# Designing a minibinder for a phage tail assembly protein

The starting design is a 93-residue helical minibinder set against a phage tail assembly protein from Alteromonadales. All structures and binding effects here are computed, not measured.

Target: MTEIIKLTFPVTVDGHEYAELNMRRPKVRDRLMVDKADISESESEIRYFSHLCEVSPDIIEELDWSDFVKLREALQAFLVSRPSV

Starting design: SGEEKRVAREAYKDFAEVARKFAKSKTEEERMKTLEEVNAVYEKFKGNESIAIQNLAFKMFLHVVGIINLNDKEGVGKVLAKLEKLLLEVLSQ

Folding the sequences together gives this model.
């Protein structure tokens, strides 16, 4: 299951333009991988989004703040939603 | 700023309270209630005008919601220590 995040401000990194990101629902593995990296809390968040959206961390770092907040909201929804049925 | 530090202490108190309530939960219904409560705490702070508070609240949210979703009662102490560390980083600015 994925969430499509449309970017108000598209990002171009290494000549590749991104106008949207696709965030997949996090698995336990995603959390464990980031926790084991022994990195700052801020760097941990960037890596988490990079993993879930399957893009380079550079893409996440270049986002407009308002688009970055959309990633936080998508992840929030995944983490507090109960399985539908 | 002094306002940011006051709000940071409030966020710490609220998130820590949910983590401790999760630690005492005994049923799946009680655990799911703590999930609703941690979300409500995050909602309270996520729109704060301070970027530092927005960042703090999301990081605290991730730690607390994580142990709730994993039903990890043994992780509560470690999460409480992480919440305090995050608070102290804001207070030291």
């Amino acid at each position: 299951m994925t969430e499509i995040i449309k970017l108000t401000f598209p990002v171009t990194v290494d000549g590749h333009e991104y106008a949207e990101l696709n965030m997949r629902r996090p698995k336990v593995r995603d959390r464990l991988m980031v926790d084991k990296a022994d990195i700052s809390e801020s760097e941990s968040e960037i890596r988490y989004f990079s993993h879930l959206c399957e893009v380079s961390p550079d893409i996440i770092e270049e986002l407009d703040w308002s688009d970055f907040v959309k990633l936080r909201e998508a992840l929030q929804a995944f983490l507090v939603s109960r399985p539908s049925v | 700023s002094g306002e940011e530090k006051r709000v940071a202490r409030e966020a710490y108190k609220d998130f820590a309270e949910v983590a401790r309530k999760f630690a005492k939960s005994k049923t799946e219904e009680e655990r799911m209630k703590t999930l609703e409560e941690v979300n409500a705490v995050y909602e309270k702070f996520k729109g704060n005008e301070s970027i530092a508070i927005q960042n703090l609240a999301f990081k605290m949210f991730l730690h607390v919601v994580g142990i709730i979703n994993l039903n990890d009662k043994e992780g509560v102490g470690k999460v409480l220590a992480k919440l305090e560390k995050l608070l102290l980083e804001v207070l030291s600015q």

The binder's helix 2 lies along the target's Gln76, Val80 and Arg82. Helix 3 runs from the target's Trp65, past Arg72, Glu45 and Glu41, to Arg31 and Val28, while helix 4 also reaches Glu41. Each variant mutates one binder residue in the baseline, the best design so far.

## Leu88Glu

Leu88, in helix 4, has no lasting target contact. What is the expected binding outcome of Leu88Glu?

Prediction: Probably unchanged binding. Glutamate also stays clear of the target, and the baseline stands.

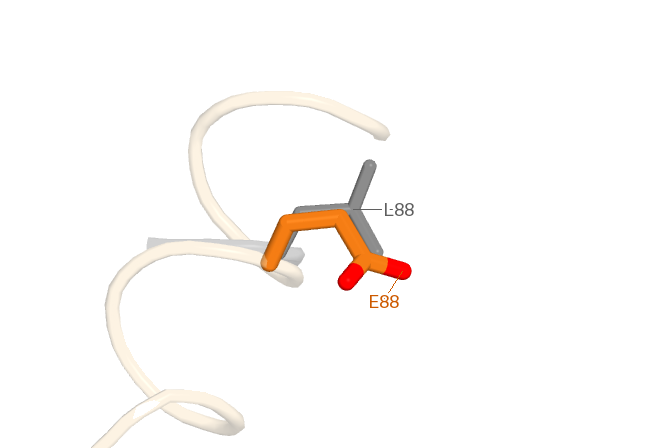
Leu88Glu, with no target residue nearby; close-ups show the old side chain gray, the new one orange and target residues blue. Here and below, any dashes link polar atoms that lie close in one sampled model; only those that persist from model to model count as bonds in the text.

## Lys59His

Lys59, in helix 3, rests against the target's Glu41 and hydrogen-bonds to Ser42. Does histidine strengthen or weaken the complex?

Prediction: Strengthens it. His59 stays against Glu41 but bonds to the target's Glu45 instead, and the binder's Lys82 gains a salt bridge to Glu41. The compact ring may fit this acidic patch better. This variant becomes the baseline.

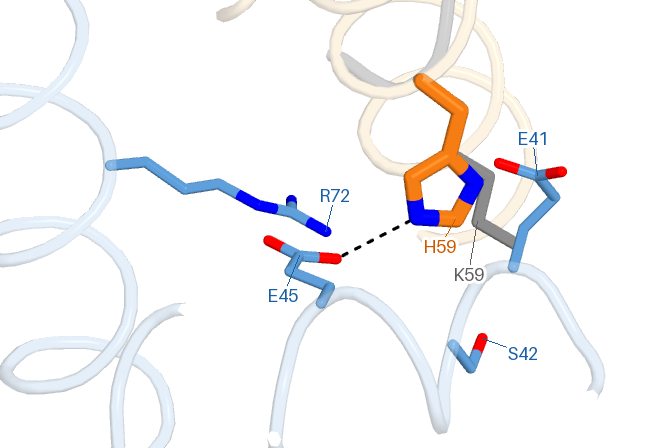
Lys59His with target Glu41, Ser42, Glu45 and Arg72.

## Phe45Tyr

The binder's Phe45, in helix 2, makes no steady target contact. Does Phe45Tyr hurt binding?

Prediction: No, binding is essentially unchanged. Tyrosine finds no target partner either. The binder's Leu62 loses a backbone hydrogen bond to the target's Arg31, at no evident cost. The baseline stays.

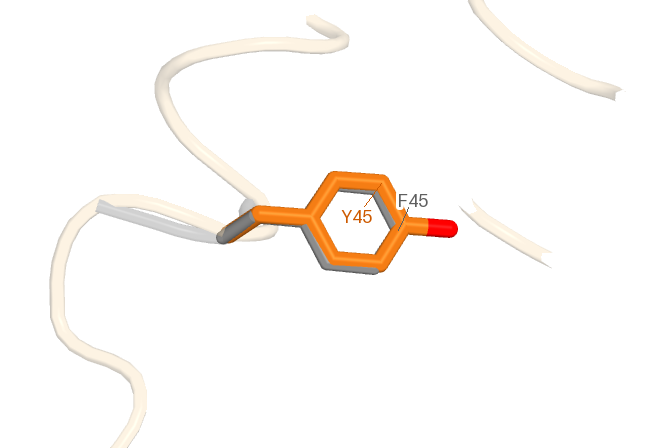
Phe45Tyr, with no target residue close enough to draw.

## Leu35Arg

Leu35, in helix 2, leans on the target's Val80. What should we expect from arginine?

Prediction: Probably unchanged binding. Arg35 still meets Val80, perhaps through its hydrocarbon stem, while the binder's Met32 leaves the target's Arg82. The mutation is not kept.

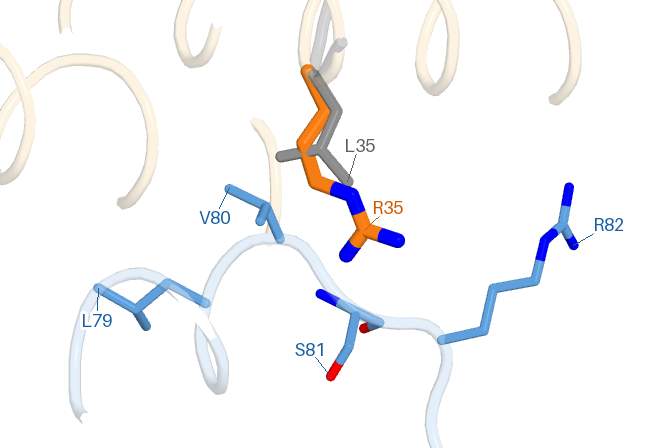
Leu35Arg with target Leu79, Val80, Ser81 and Arg82.

## Lys46Pro

Lys46, in helix 2, hydrogen-bonds to the target's Gln76. Does proline strengthen or weaken the complex?

Prediction: Does neither. The bond disappears, and the binder's Phe58 picks up the target's Leu75. Proline often disrupts helices, but may be tolerated this near the helix's end. The baseline holds.

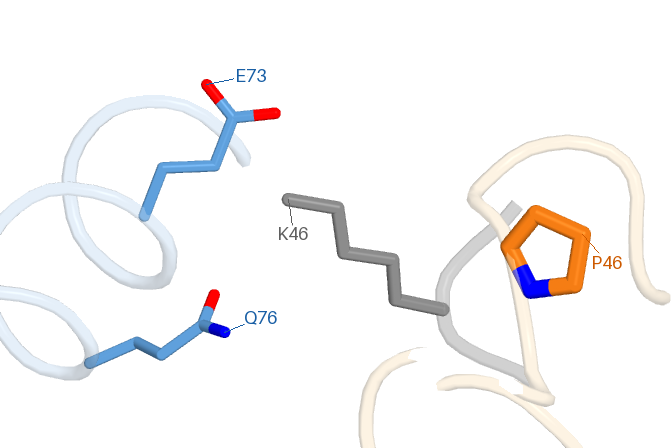
Lys46Pro with target Glu73 and Gln76.

## Gln54Met

Gln54, in helix 3, hydrogen-bonds to the target's Trp65. Does Gln54Met hurt binding?

Prediction: Yes, it hurts. Methionine touches Trp65 without the hydrogen bond, and the binder's Ile51 loses contact with that ring. A polar partner seems to suit Trp65 better here, so Gln54 stays.

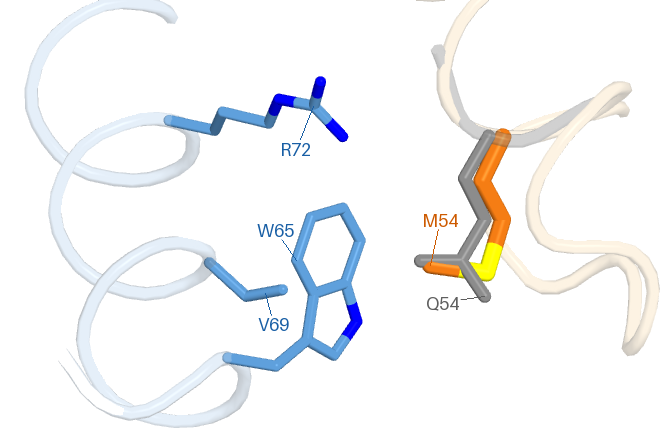
Gln54Met with target Trp65, Val69 and Arg72.

## Glu84Lys

Glu84, in helix 4, lies outside the interface. What is the expected outcome of reversing its charge with lysine?

Prediction: Probably unchanged binding. Lysine likewise forms no steady target contact, which likely explains the indifference. The baseline remains.

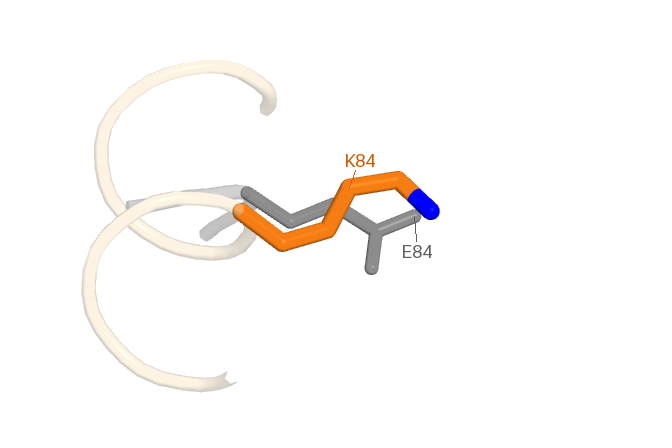
Glu84Lys, with no target residue in drawing range.

## Phe58Trp

Phe58, in helix 3, nestles among the target's Glu45, Phe49 and Arg72. Does tryptophan strengthen or weaken the complex?

Prediction: Weakens it. Trp58 bonds to Glu45 and touches Arg72, Leu75 and Gln76, but leaves Phe49. The binder's His59 now touches Glu45 without bonding, and Lys46 loses its bond to Gln76. The larger ring probably fits poorly and displaces its neighbors. Phe58 stays.

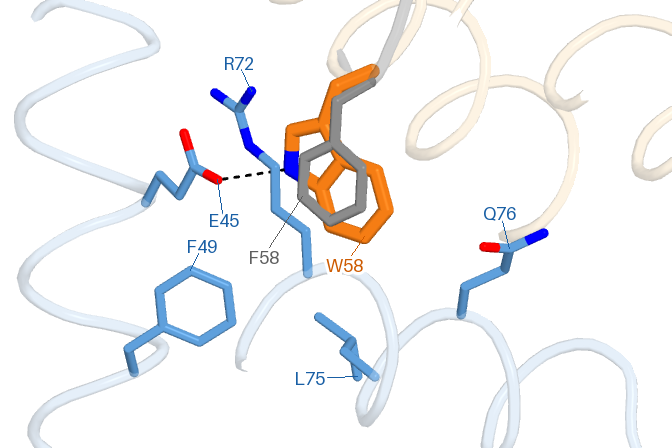
Phe58Trp with target Glu45, Phe49, Arg72, Leu75 and Gln76.

## Phe58Asp

Aspartate now replaces the same ring beside the target's Glu45, Phe49 and Arg72. Does this hurt binding?

Prediction: Yes, severely. The complex has no reliable modelled arrangement, so new contacts cannot be read. Plausibly, aspartate leaves the pocket unfilled and puts negative charge near Glu45. The variant is dropped.

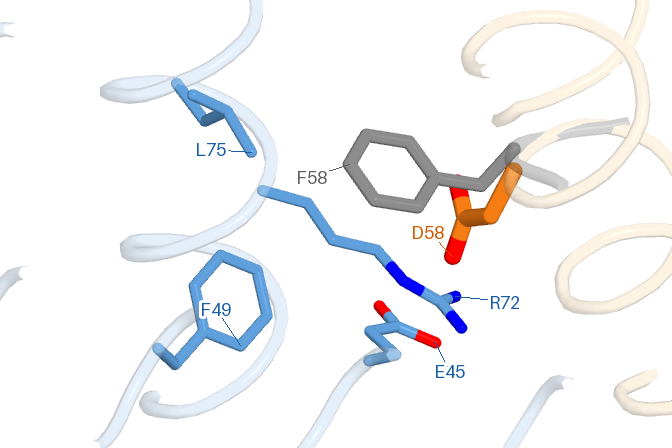
Phe58Asp, laid onto the baseline's pose, with target Glu45, Phe49, Arg72 and Leu75.

## Phe58Leu

Leucine offers that pocket a nonpolar side chain without a ring. What is the expected outcome of Phe58Leu?

Prediction: Probably greatly diminished binding. Leu58 keeps the target's Glu45 and Arg72 but misses Phe49, although the binder's Leu62 gains Leu75. Like tryptophan and aspartate, it apparently cannot match phenylalanine's size and shape. Phe58 remains.

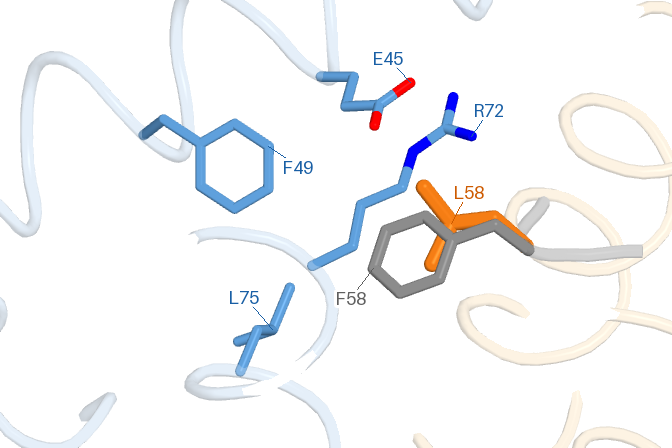
Phe58Leu with target Glu45, Phe49, Arg72 and Leu75.

## Asn39Leu

Asn39, in helix 2, hydrogen-bonds to the target's Gln76 and touches Val80. Does leucine strengthen or weaken the complex?

Prediction: Weakens it. Leucine touches both residues, and the binder's Phe58 gains the target's Leu75, but the hydrogen bond is gone. That loss is the likely cost, and Asn39 is retained.

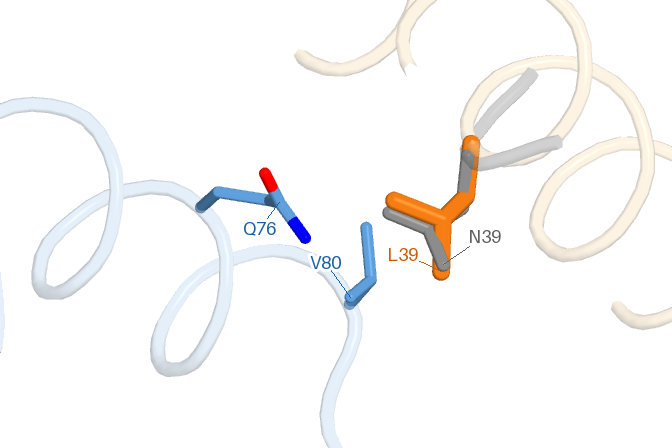
Asn39Leu with target Gln76 and Val80.

## Gly66Asp

Gly66, in helix 3, has no steady target contact. Does Gly66Asp hurt binding?

Prediction: No, it helps. Asp66 settles against the target's Arg31 and forms a salt bridge. This charge pairing probably outweighs the loss of the backbone bond from the binder's Leu62 to Arg31. The variant becomes the baseline.

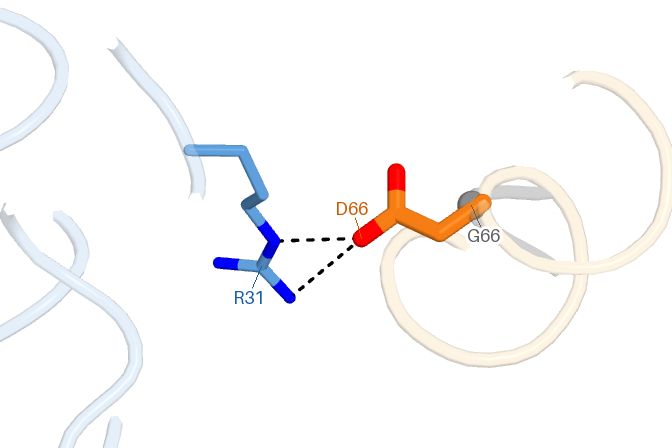
Gly66Asp with target Arg31.

## Val65Met

The binder's Val65, in helix 3, sits against the target's Leu79. What should we expect from methionine?

Prediction: Probably unchanged binding. Met65 keeps that contact, while the binder's Phe61 leaves the target's Val80 and Asn69 loses its bond to Leu79's backbone. The contacts do not explain why these losses go unpunished. The baseline stands.

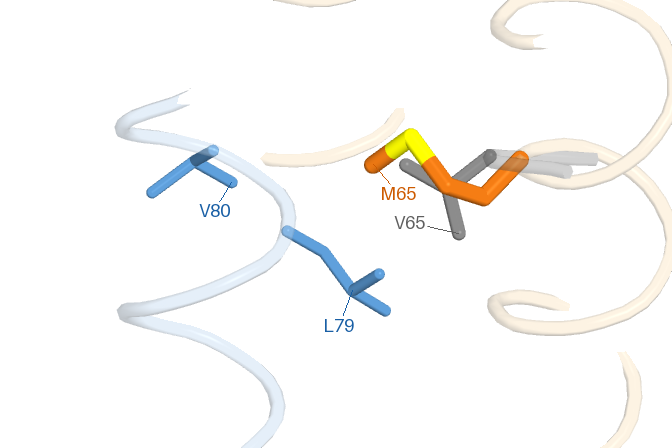
Val65Met with target Leu79 and Val80.

## Glu43Gln

Glu43, in helix 2, hydrogen-bonds to the target's Gln76. Does glutamine strengthen or weaken the complex?

Prediction: Weakens it. Gln43 only grazes Gln76, and the binder's Lys46 loses its bond there too. The carboxylate may be a better acceptor and help organize this polar cluster. Glu43 stays.

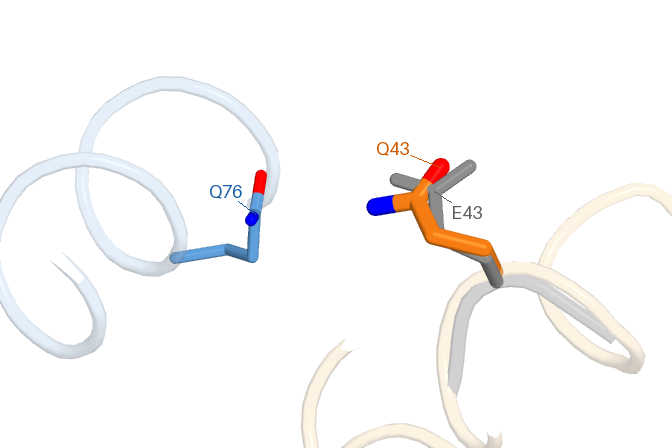
Glu43Gln with target Gln76.

## Val65Ser

A small, polar serine now replaces the binder's Val65 beside the target's Leu79. Does this hurt binding?

Prediction: No, binding is essentially unchanged. Serine hardly reaches Leu79. Taken with methionine, this suggests that the position contributes little. The baseline holds.

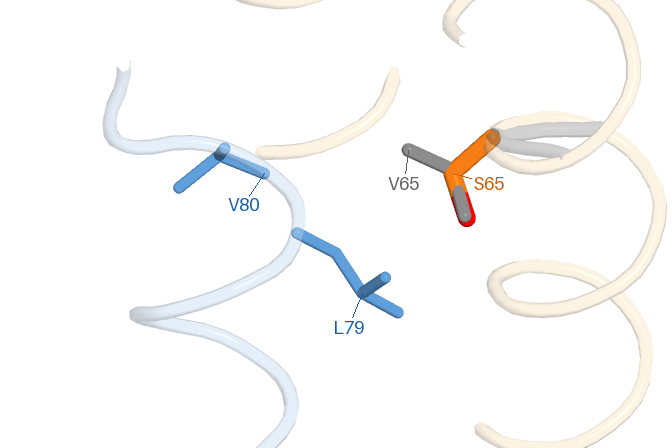
Val65Ser with target Leu79 and Val80.

## Leu70Met

In the current baseline, Leu70 of helix 3 only brushes the target's Val28. What is the expected outcome of Leu70Met?

Prediction: Probably unchanged binding. Methionine makes fuller contact with Val28, but this spot may be too peripheral to matter. The mutation is not kept.

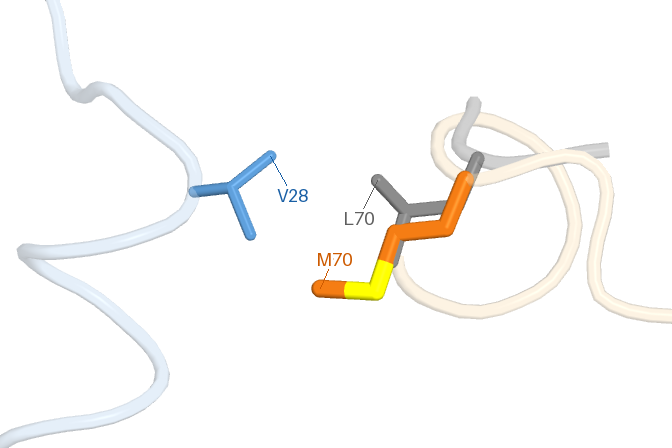
Leu70Met with target Val28.

## What this target wants from a binder

The best design carries Lys59His and Gly66Asp. It is predicted to bind far better than the starting design, with a confidently modelled interface.

Final design: SGEEKRVAREAYKDFAEVARKFAKSKTEEERMKTLEEVNAVYEKFKGNESIAIQNLAFHMFLHVVDIINLNDKEGVGKVLAKLEKLLLEVLSQ

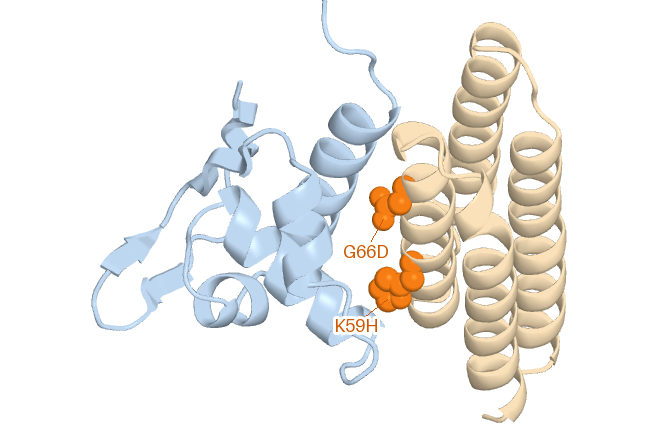
The final complex, with the target pale blue, the binder pale orange and the mutated side chains as orange spheres.

The predictions favor phenylalanine at binder position 58, fitted among the target's Glu45, Phe49 and Arg72. Around it they favor matched polar partners: histidine at 59 for the target's Glu45, aspartate at 66 for Arg31, glutamine at 54 for Trp65, and asparagine at 39 and glutamate at 43 for Gln76.

They argue against a larger, smaller or charged replacement for Phe58, nonpolar substitutes at 39 and 54, and removing the charge at 43. Binder positions 35, 46, 65 and 70 at the interface, and 45, 84 and 88 away from it, tolerate the mutations tried without a predicted gain.